# Shaping a minibinder for a Marinobacter methyl-accepting transducer protein

The target is a methyl-accepting transducer domain-containing protein from Marinobacter.

Target sequence: MLAARGEKGRESLIRLSHEIQQVAEKIRSLENKSTDIRRVVDVITEIADQTNLLALNAAIEAARAGEHGRGFSVVADEVRSLAQRTQASTSEIREVIESLVGESQQTATVMQAGLQQVEDNRVLSEQVAQSLNDIGDAIDHITRMGEQIASAAAAREKGGAL

Starting binder: GSGAEEREREREIAEALARFDRKPQLARIRSLSPAEFDADLDARGARRLARLRAPGGDVSPDAERLFHRTFREIRRALKALHRELRRLERAQQR

The two are predicted to dock like this:
Amino acid sequence: MLAARGEKGRESLIRLSHEIQQVAEKIRSLENKSTDIRRVVDVITEIADQTNLLALNAAIEAARAGEHGRGFSVVADEVRSLAQRTQASTSEIREVIESLVGESQQTATVMQAGLQQVEDNRVLSEQVAQSLNDIGDAIDHITRMGEQIASAAAAREKGGAL
Amino acid sequence: GSGAEEREREREIAEALARFDRKPQLARIRSLSPAEFDADLDARGARRLARLRAPGGDVSPDAERLFHRTFREIRRALKALHRELRRLERAQQR
């Protein structure tokens, strides 16, 4: 009964450790994907910045062209607006990524604490198993001493009858 | 109100771009044909996508789709700008 409960306890700790490792793997994957998205967002920001500058240059050229530049001016304003909206969108995406990374790091910290608790419980279970083995050895010793006492008593009866 | 603010903004833009009047950026773009401009944009996009992959890792499919969608929109807008710049050049030569 007691040995079977100890074995079930060890099996539960192993299963919990496996589950924690699986979560840690998913967290690592999430962090890798977040890094990829951040890199893409940085490149898109660069393109939007350069596009915005080009559109600003085009708007000035259109103004200098007078009536001939009116179509050019409309398109330049549209390109600038797109670049500015792209810049705002990339800023918002970056904020979401930073929040996601922060939450991921907090989850990793909780998982690490869980692994430490599993290790602590494993050590305690080993100590309990050692104590049970020591008790078993003591019982065996007492049993052997009882057999020796019975044997000596039986031999004394036969020798005393001599 | 808004009229004064718009004129001040226009002045600030003009002053900032005065430093760029001698920049070859618009002159280079103006000299490209539509086919040459398309090729230049595609080459620039390909180099930037290659830079994303350079650390020896793949970019996730979602991240790559975001890049392509966004670049397509900007590419379309830049092609329209290039067309109007060339129309302006021809009108000024007449």

Every structure and binding effect described here is computed, not measured.

## Around the binder's third helix and first loop

Round 1 makes the replacements L52T and Q92Y. Binder Leu52, in helix 3, rests against target Arg39, Val40 and Val43, while Gln92, late in helix 4, only grazes target Ala65. The pair is predicted to weaken binding greatly, so the starting design remains the running best. The binder can no longer be placed reliably. Shortening a well-packed leucine to polar threonine is the likelier cause, though neither replacement is tested alone.

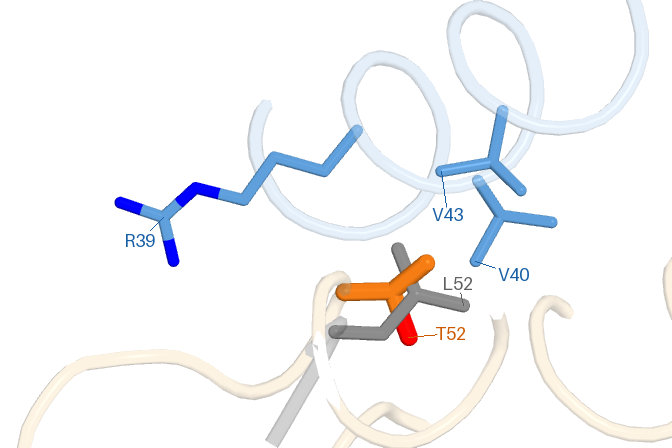
L52T beside target Arg39, Val40 and Val43, with the old side chain gray, the new one orange and target residues blue. Dashes in these pictures mark polar contacts in a single prediction; a bond that most other predictions lack is treated as absent in the text.

Round 2 tries K23Y at a loop lysine with no consistent target contact. The calculation favors it, and it becomes the running best. Tyr23 lies against target Asn57 and Glu61, hydrogen bonding to the latter, and binder helix 1 trades contacts at target Leu56 and Ile60 for Ala65 and His68. Tyrosine probably helps by offering both a packing surface and a polar tip.

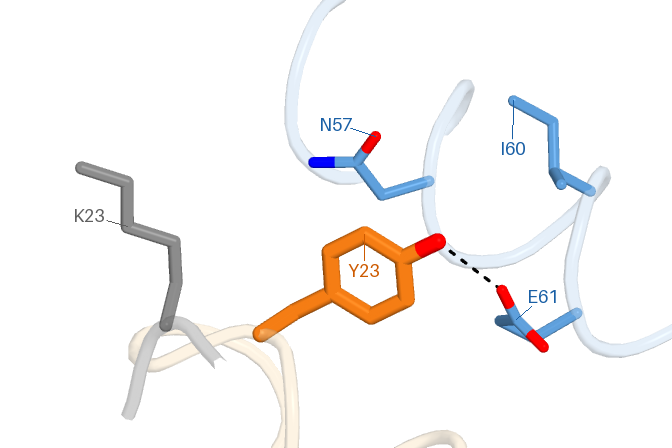
K23Y with target Asn57, Ile60 and Glu61.

## Near target Phe72, Gln50 and Ala65

Round 3 combines L81M and E84K in helix 4. Both original residues touch target Phe72 and Val75, and Leu81 also reaches target Ala76. This design scores far below the running best and is dropped. With no dependable model of the complex, there are no new contacts to inspect. The charge reversal at position 84 may be responsible, but this round cannot separate it from the methionine.

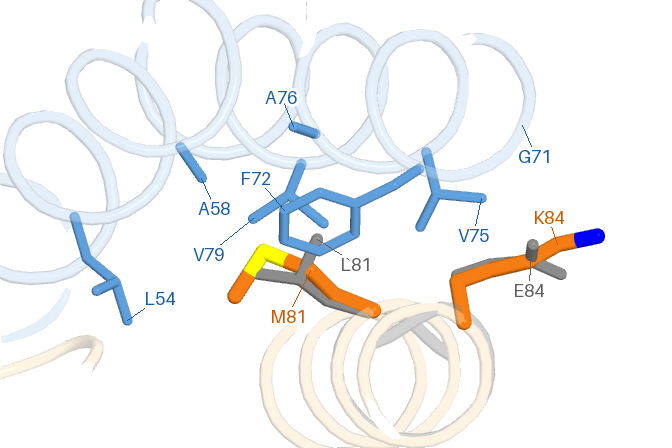
L81M and E84K among target residues including Phe72, Val75 and Ala76.

Round 4 pairs E12R in helix 1 with R48Y in helix 3. Glu12 hydrogen bonds to target His68. Arg48 lies across target Val43 and Ile47, with a salt bridge to Glu46 and a hydrogen bond to Gln50. The replacements are predicted to stabilize the complex, and both are kept. Arg12 now touches target Ala65, Tyr48 retains the old contacts except the salt bridge, and binder Phe71 meets target Ile47. A rigid ring may cover this hydrophobic patch better than flexible arginine, although either replacement could supply the gain.

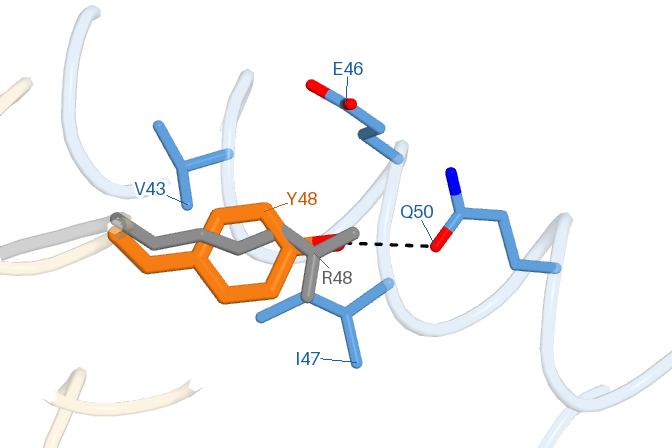
R48Y facing target Val43, Glu46, Ile47 and Gln50.

Round 5 applies R12F to the arginine now resting on target Ala65. The result is inferior by the score, so Arg12 stays. Phe12 touches target His68 as well as Ala65, so lost contacts do not explain the decline. This position may simply suit a polar side chain better.

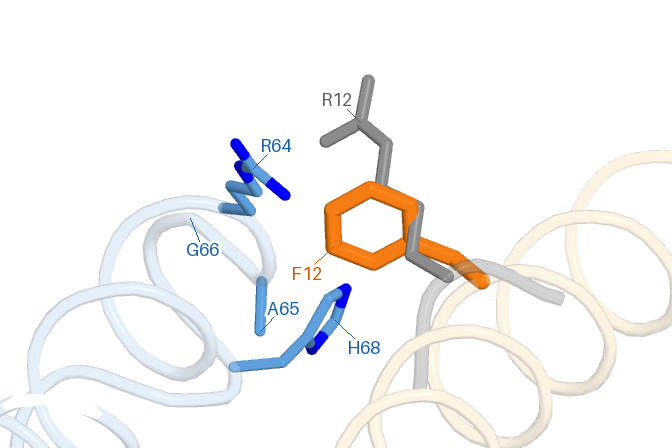
R12F near target Arg64, Ala65, Gly66 and His68.

Round 6 brings E15Q and L81V. Glu15, in helix 1, forms a salt bridge with target Arg64, and Leu81 nestles among target Leu54, Ala58, Phe72, Val75 and Ala76. The calculation strongly disfavors the pair, which is discarded. No trustworthy binding arrangement emerges. Valine is shorter than leucine and less comfortable in a helix, so it could leave this hydrophobic pocket underfilled, though the charge at position 15 is also gone.

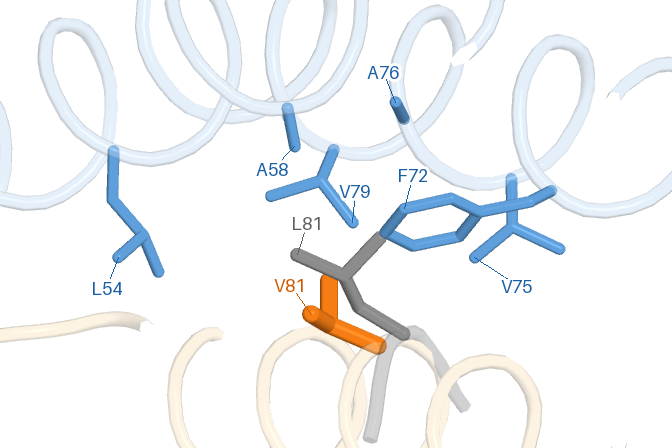
L81V amid target Leu54, Ala58, Phe72, Val75, Ala76 and Val79.

Round 7 tests Y48H with L85I. Tyr48 covers target Val43 and Ile47 and hydrogen bonds to Gln50, while Leu85, in helix 4, leans on target Phe72. Together they are predicted to destabilize the complex severely, and neither is retained. Both new residues keep their packing partners, but His48 lacks the hydrogen bond. Binder Phe67 also loses target Val43, and binder Glu84 loses target Gly71. Histidine's shorter reach may be the trouble, as may isoleucine's branching close to the helix backbone.

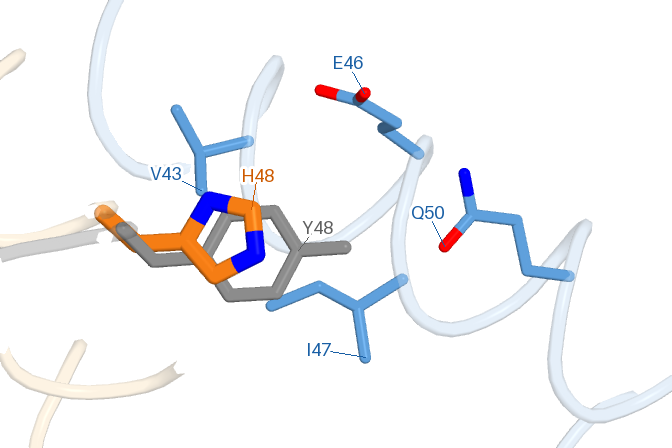
Y48H alongside target Val43, Glu46, Ile47 and Gln50.

## From target Arg64 to Leu54

Round 8 makes E15L alone, replacing the glutamate paired with target Arg64. It scores about level with the running best, which stays in place. Leu15 makes no lasting target contact, so the salt bridge appears dispensable. That points toward L81V as the main problem in round 6.

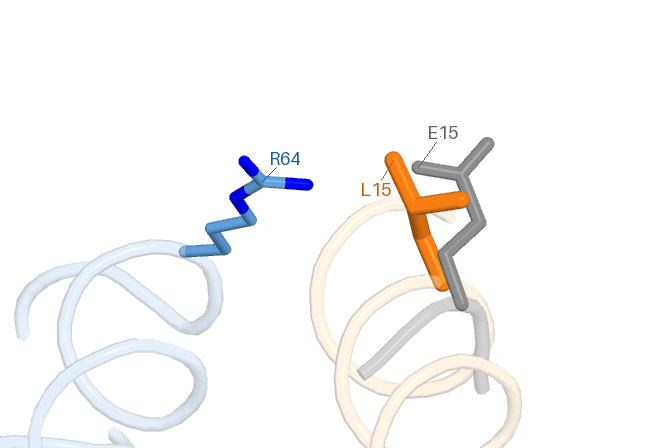
E15L and target Arg64.

Round 9 introduces Y23N and E73Y. Tyr23 contacts target Asn57 and hydrogen bonds to Glu61, whereas Glu73, in helix 4, merely brushes target Leu82. A large weakening of binding is predicted, and the design is set aside. Tyr73 remains marginal, while Asn23 keeps target Asn57 but loses Glu61. Binder Arg19 also loses its salt bridge to that glutamate, and binder Ala63 leaves target Val40. Asparagine is plausibly too short to stand in for tyrosine, which would agree with round 2.

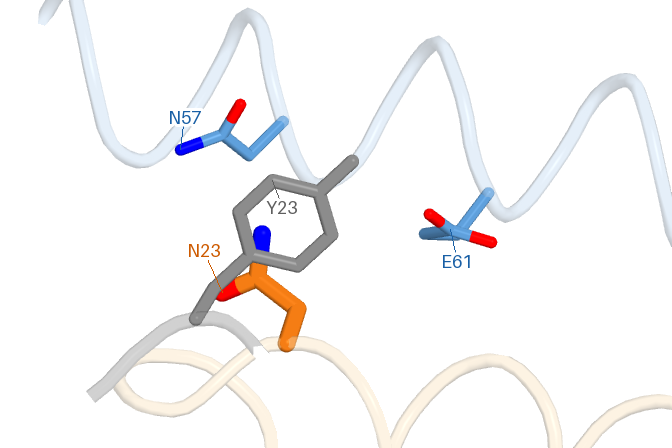
Y23N next to target Asn57 and Glu61.

In round 10, I29L alters a helix 2 residue that sits against target Leu54. The calculation shows no real preference, so Ile29 remains. Leu29 has no persistent target contact, but binder Gln25 now touches target Leu54, perhaps making up the difference.

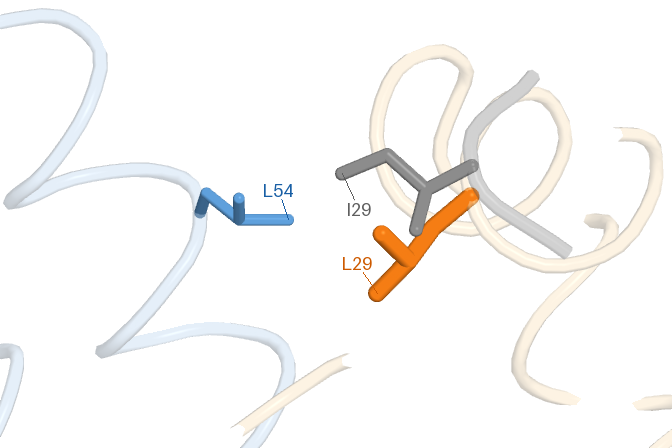
I29L with target Leu54.

## From target Asp36 to Ile47

Round 11 combines L52D and V59R. Leu52 fits against target Arg39, Val40 and Val43, with a backbone hydrogen bond to Arg39. Binder Val59, in the following loop, skims target Asp36, Arg39 and Val40. The variant is far inferior by the score and is abandoned. The binder adopts a different placement, in which Asp52 touches target His68 and Gly71 and hydrogen bonds to the backbone of Gly71 and Phe72. Arg59 lightly contacts target His68. Charged aspartate probably suits the original valine patch poorly. As in round 1, a short polar residue at position 52 accompanies a large drop, though again with a second replacement present.

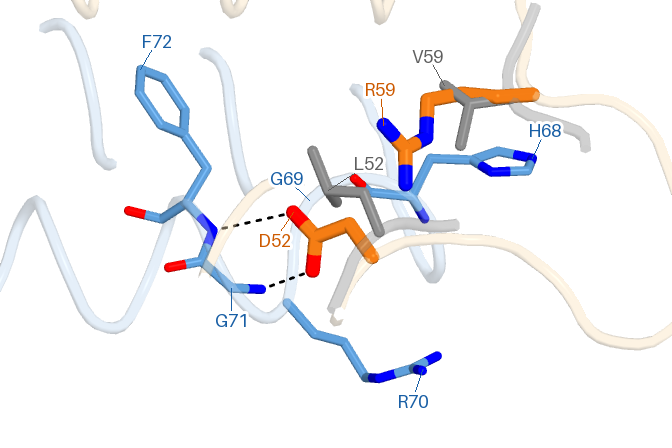
L52D and V59R with target His68 through Phe72, the old binder overlaid on the new placement.

Round 12 makes the aromatic replacements F37Y and F71W. Phe37, in helix 3, has no regular target partner, and Phe71, in helix 4, touches target Ile47. This design scores above the running best and takes its place. Trp71 stays on target Ile47, and Tyr37 just reaches target Leu54. Binder Arg44 gains a hydrogen bond to target Gln50 and binder Leu88 meets target Phe72. Meanwhile, binder Arg19 parts from target Glu61 and the like-charged Arg64. Tryptophan's broader ring may fill the interface more fully, but the credit cannot be divided between the replacements.

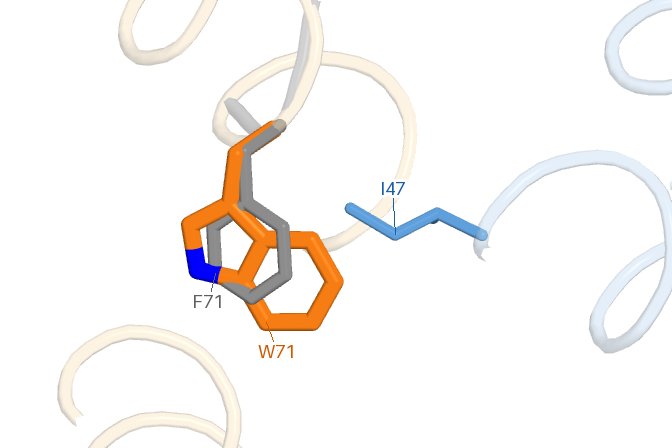
F71W against target Ile47.

## The contact face of helix 4

Round 13 tries A80R with L81M. Ala80 is in faint contact with target Val75, and Leu81 occupies the pocket of target Leu54, Ala58, Phe72, Val75 and Ala76. Predicted binding is essentially unchanged, and the running best holds. Arg80 forms a salt bridge with target Glu78, while Met81 keeps the pocket contacts and adds target Ala55 and Val79. The extra contacts bring no clear benefit, but methionine seems tolerated, making E84K the stronger suspect in round 3.

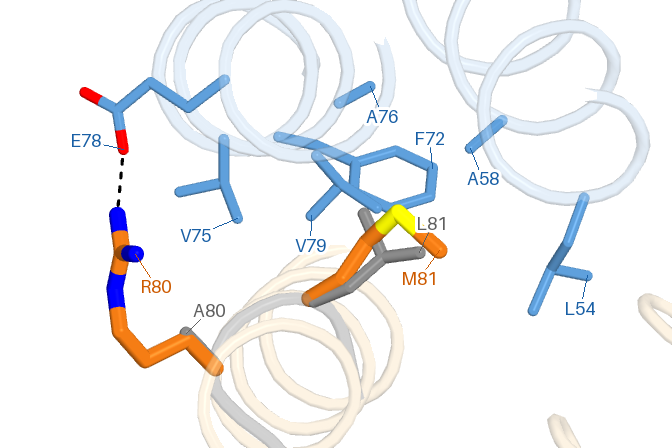
L81M and A80R with target residues including Leu54, Phe72, Glu78 and Val79.

Round 14 pairs L81M, in that same pocket, with T70P, at a threonine touching target Ile44. The complex is predicted to be about as stable as before, and neither replacement is adopted. Pro70 still touches target Ile44, and Met81 again reaches target Val79. Binder Arg19 regains its salt bridge to target Glu61, while binder Arg44 and Leu52 lose their hydrogen bonds to the target. These shifts may offset each other. Proline usually disrupts helices, and the contacts do not explain its tolerance here.

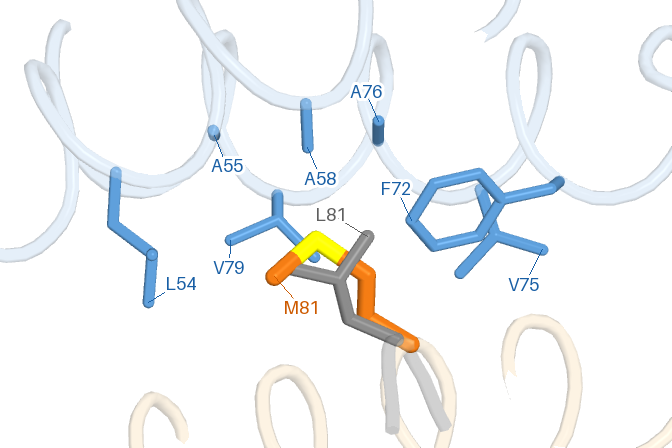
L81M surrounded by target Leu54, Ala55, Ala58, Phe72, Val75, Ala76 and Val79.

## The margins of the interface

Round 15 makes I13L in helix 1 and R94Y at the binder's C terminus. Neither original residue has a sustained target contact in the running best. The pair is heavily disfavored by the calculation and is not kept. Neither new residue engages the target either, so the contacts leave this drop unexplained.

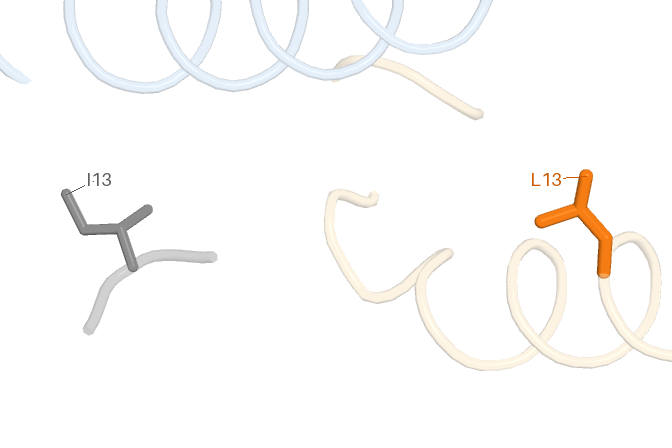
I13L, with the old binder overlaid on the new placement and no target residue near enough to draw.

Round 16 applies H68R to the binder's own His68, a helix 4 residue without a stable target partner. It scores much like the running best, so histidine stays. Arg68 likewise finds no partner. Binder Arg19 picks up target Glu61, and binder Phe20 gains target Phe72 as binder Leu88 loses it, with no evident net effect.

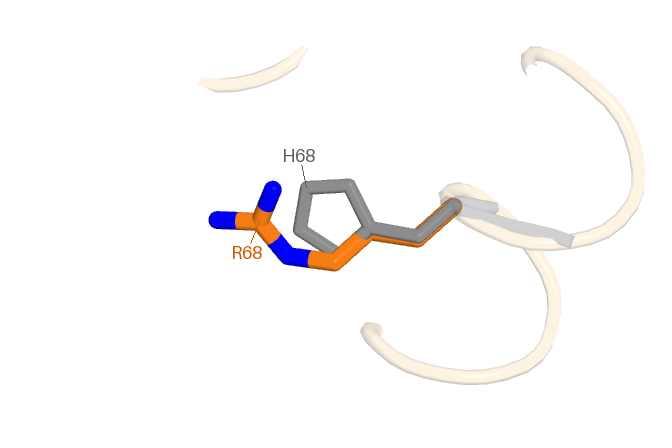
H68R on the binder, with no target residue near enough to draw.

## The interface as a whole

The overall best design comes from round 12. It carries E12R, K23Y, F37Y, R48Y and F71W, scores far above the start, and has a confidently predicted interface.

Final binder: GSGAEERERERRIAEALARFDRYPQLARIRSLSPAEYDADLDARGARYLARLRAPGGDVSPDAERLFHRTWREIRRALKALHRELRRLERAQQR

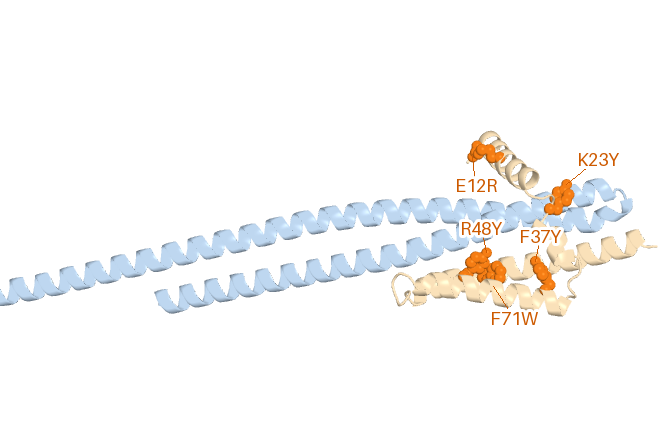
The whole final complex, with the target pale blue, the binder pale orange and side chains that differ from the start as orange spheres.

The predictions favor a long hydrophobic contact face built mainly from binder helices 3 and 4. At one end, binder Leu52, Ala63, Leu66 and Phe67 cover the patch around target Val40 and Val43. In the middle, binder Trp71 and Ile74 meet target Ile47. At the other end, binder Glu84, Leu85 and Leu88 gather around target Phe72, and position 81 fills the adjoining pocket, where leucine or methionine appears to have the necessary reach.

Where the target offers polar groups, the calculation favors rings that can also hydrogen bond. Binder Tyr48 spans target Val43, Ile47 and Gln50. Binder Tyr23 is the only gain isolated by a single replacement, although in the final model it retains just its contact with target Asn57. At binder position 12, arginine is preferred to phenylalanine.

The predictions argue against short polar residues at binder positions 23 and 52, histidine at 48, valine at 81 and lysine at 84, with the caution that each was tested alongside another replacement. They give little reason to chase salt bridges to target Arg64 or Glu78, and they favor preserving the hydrophobic fit and the tyrosines at 23 and 48.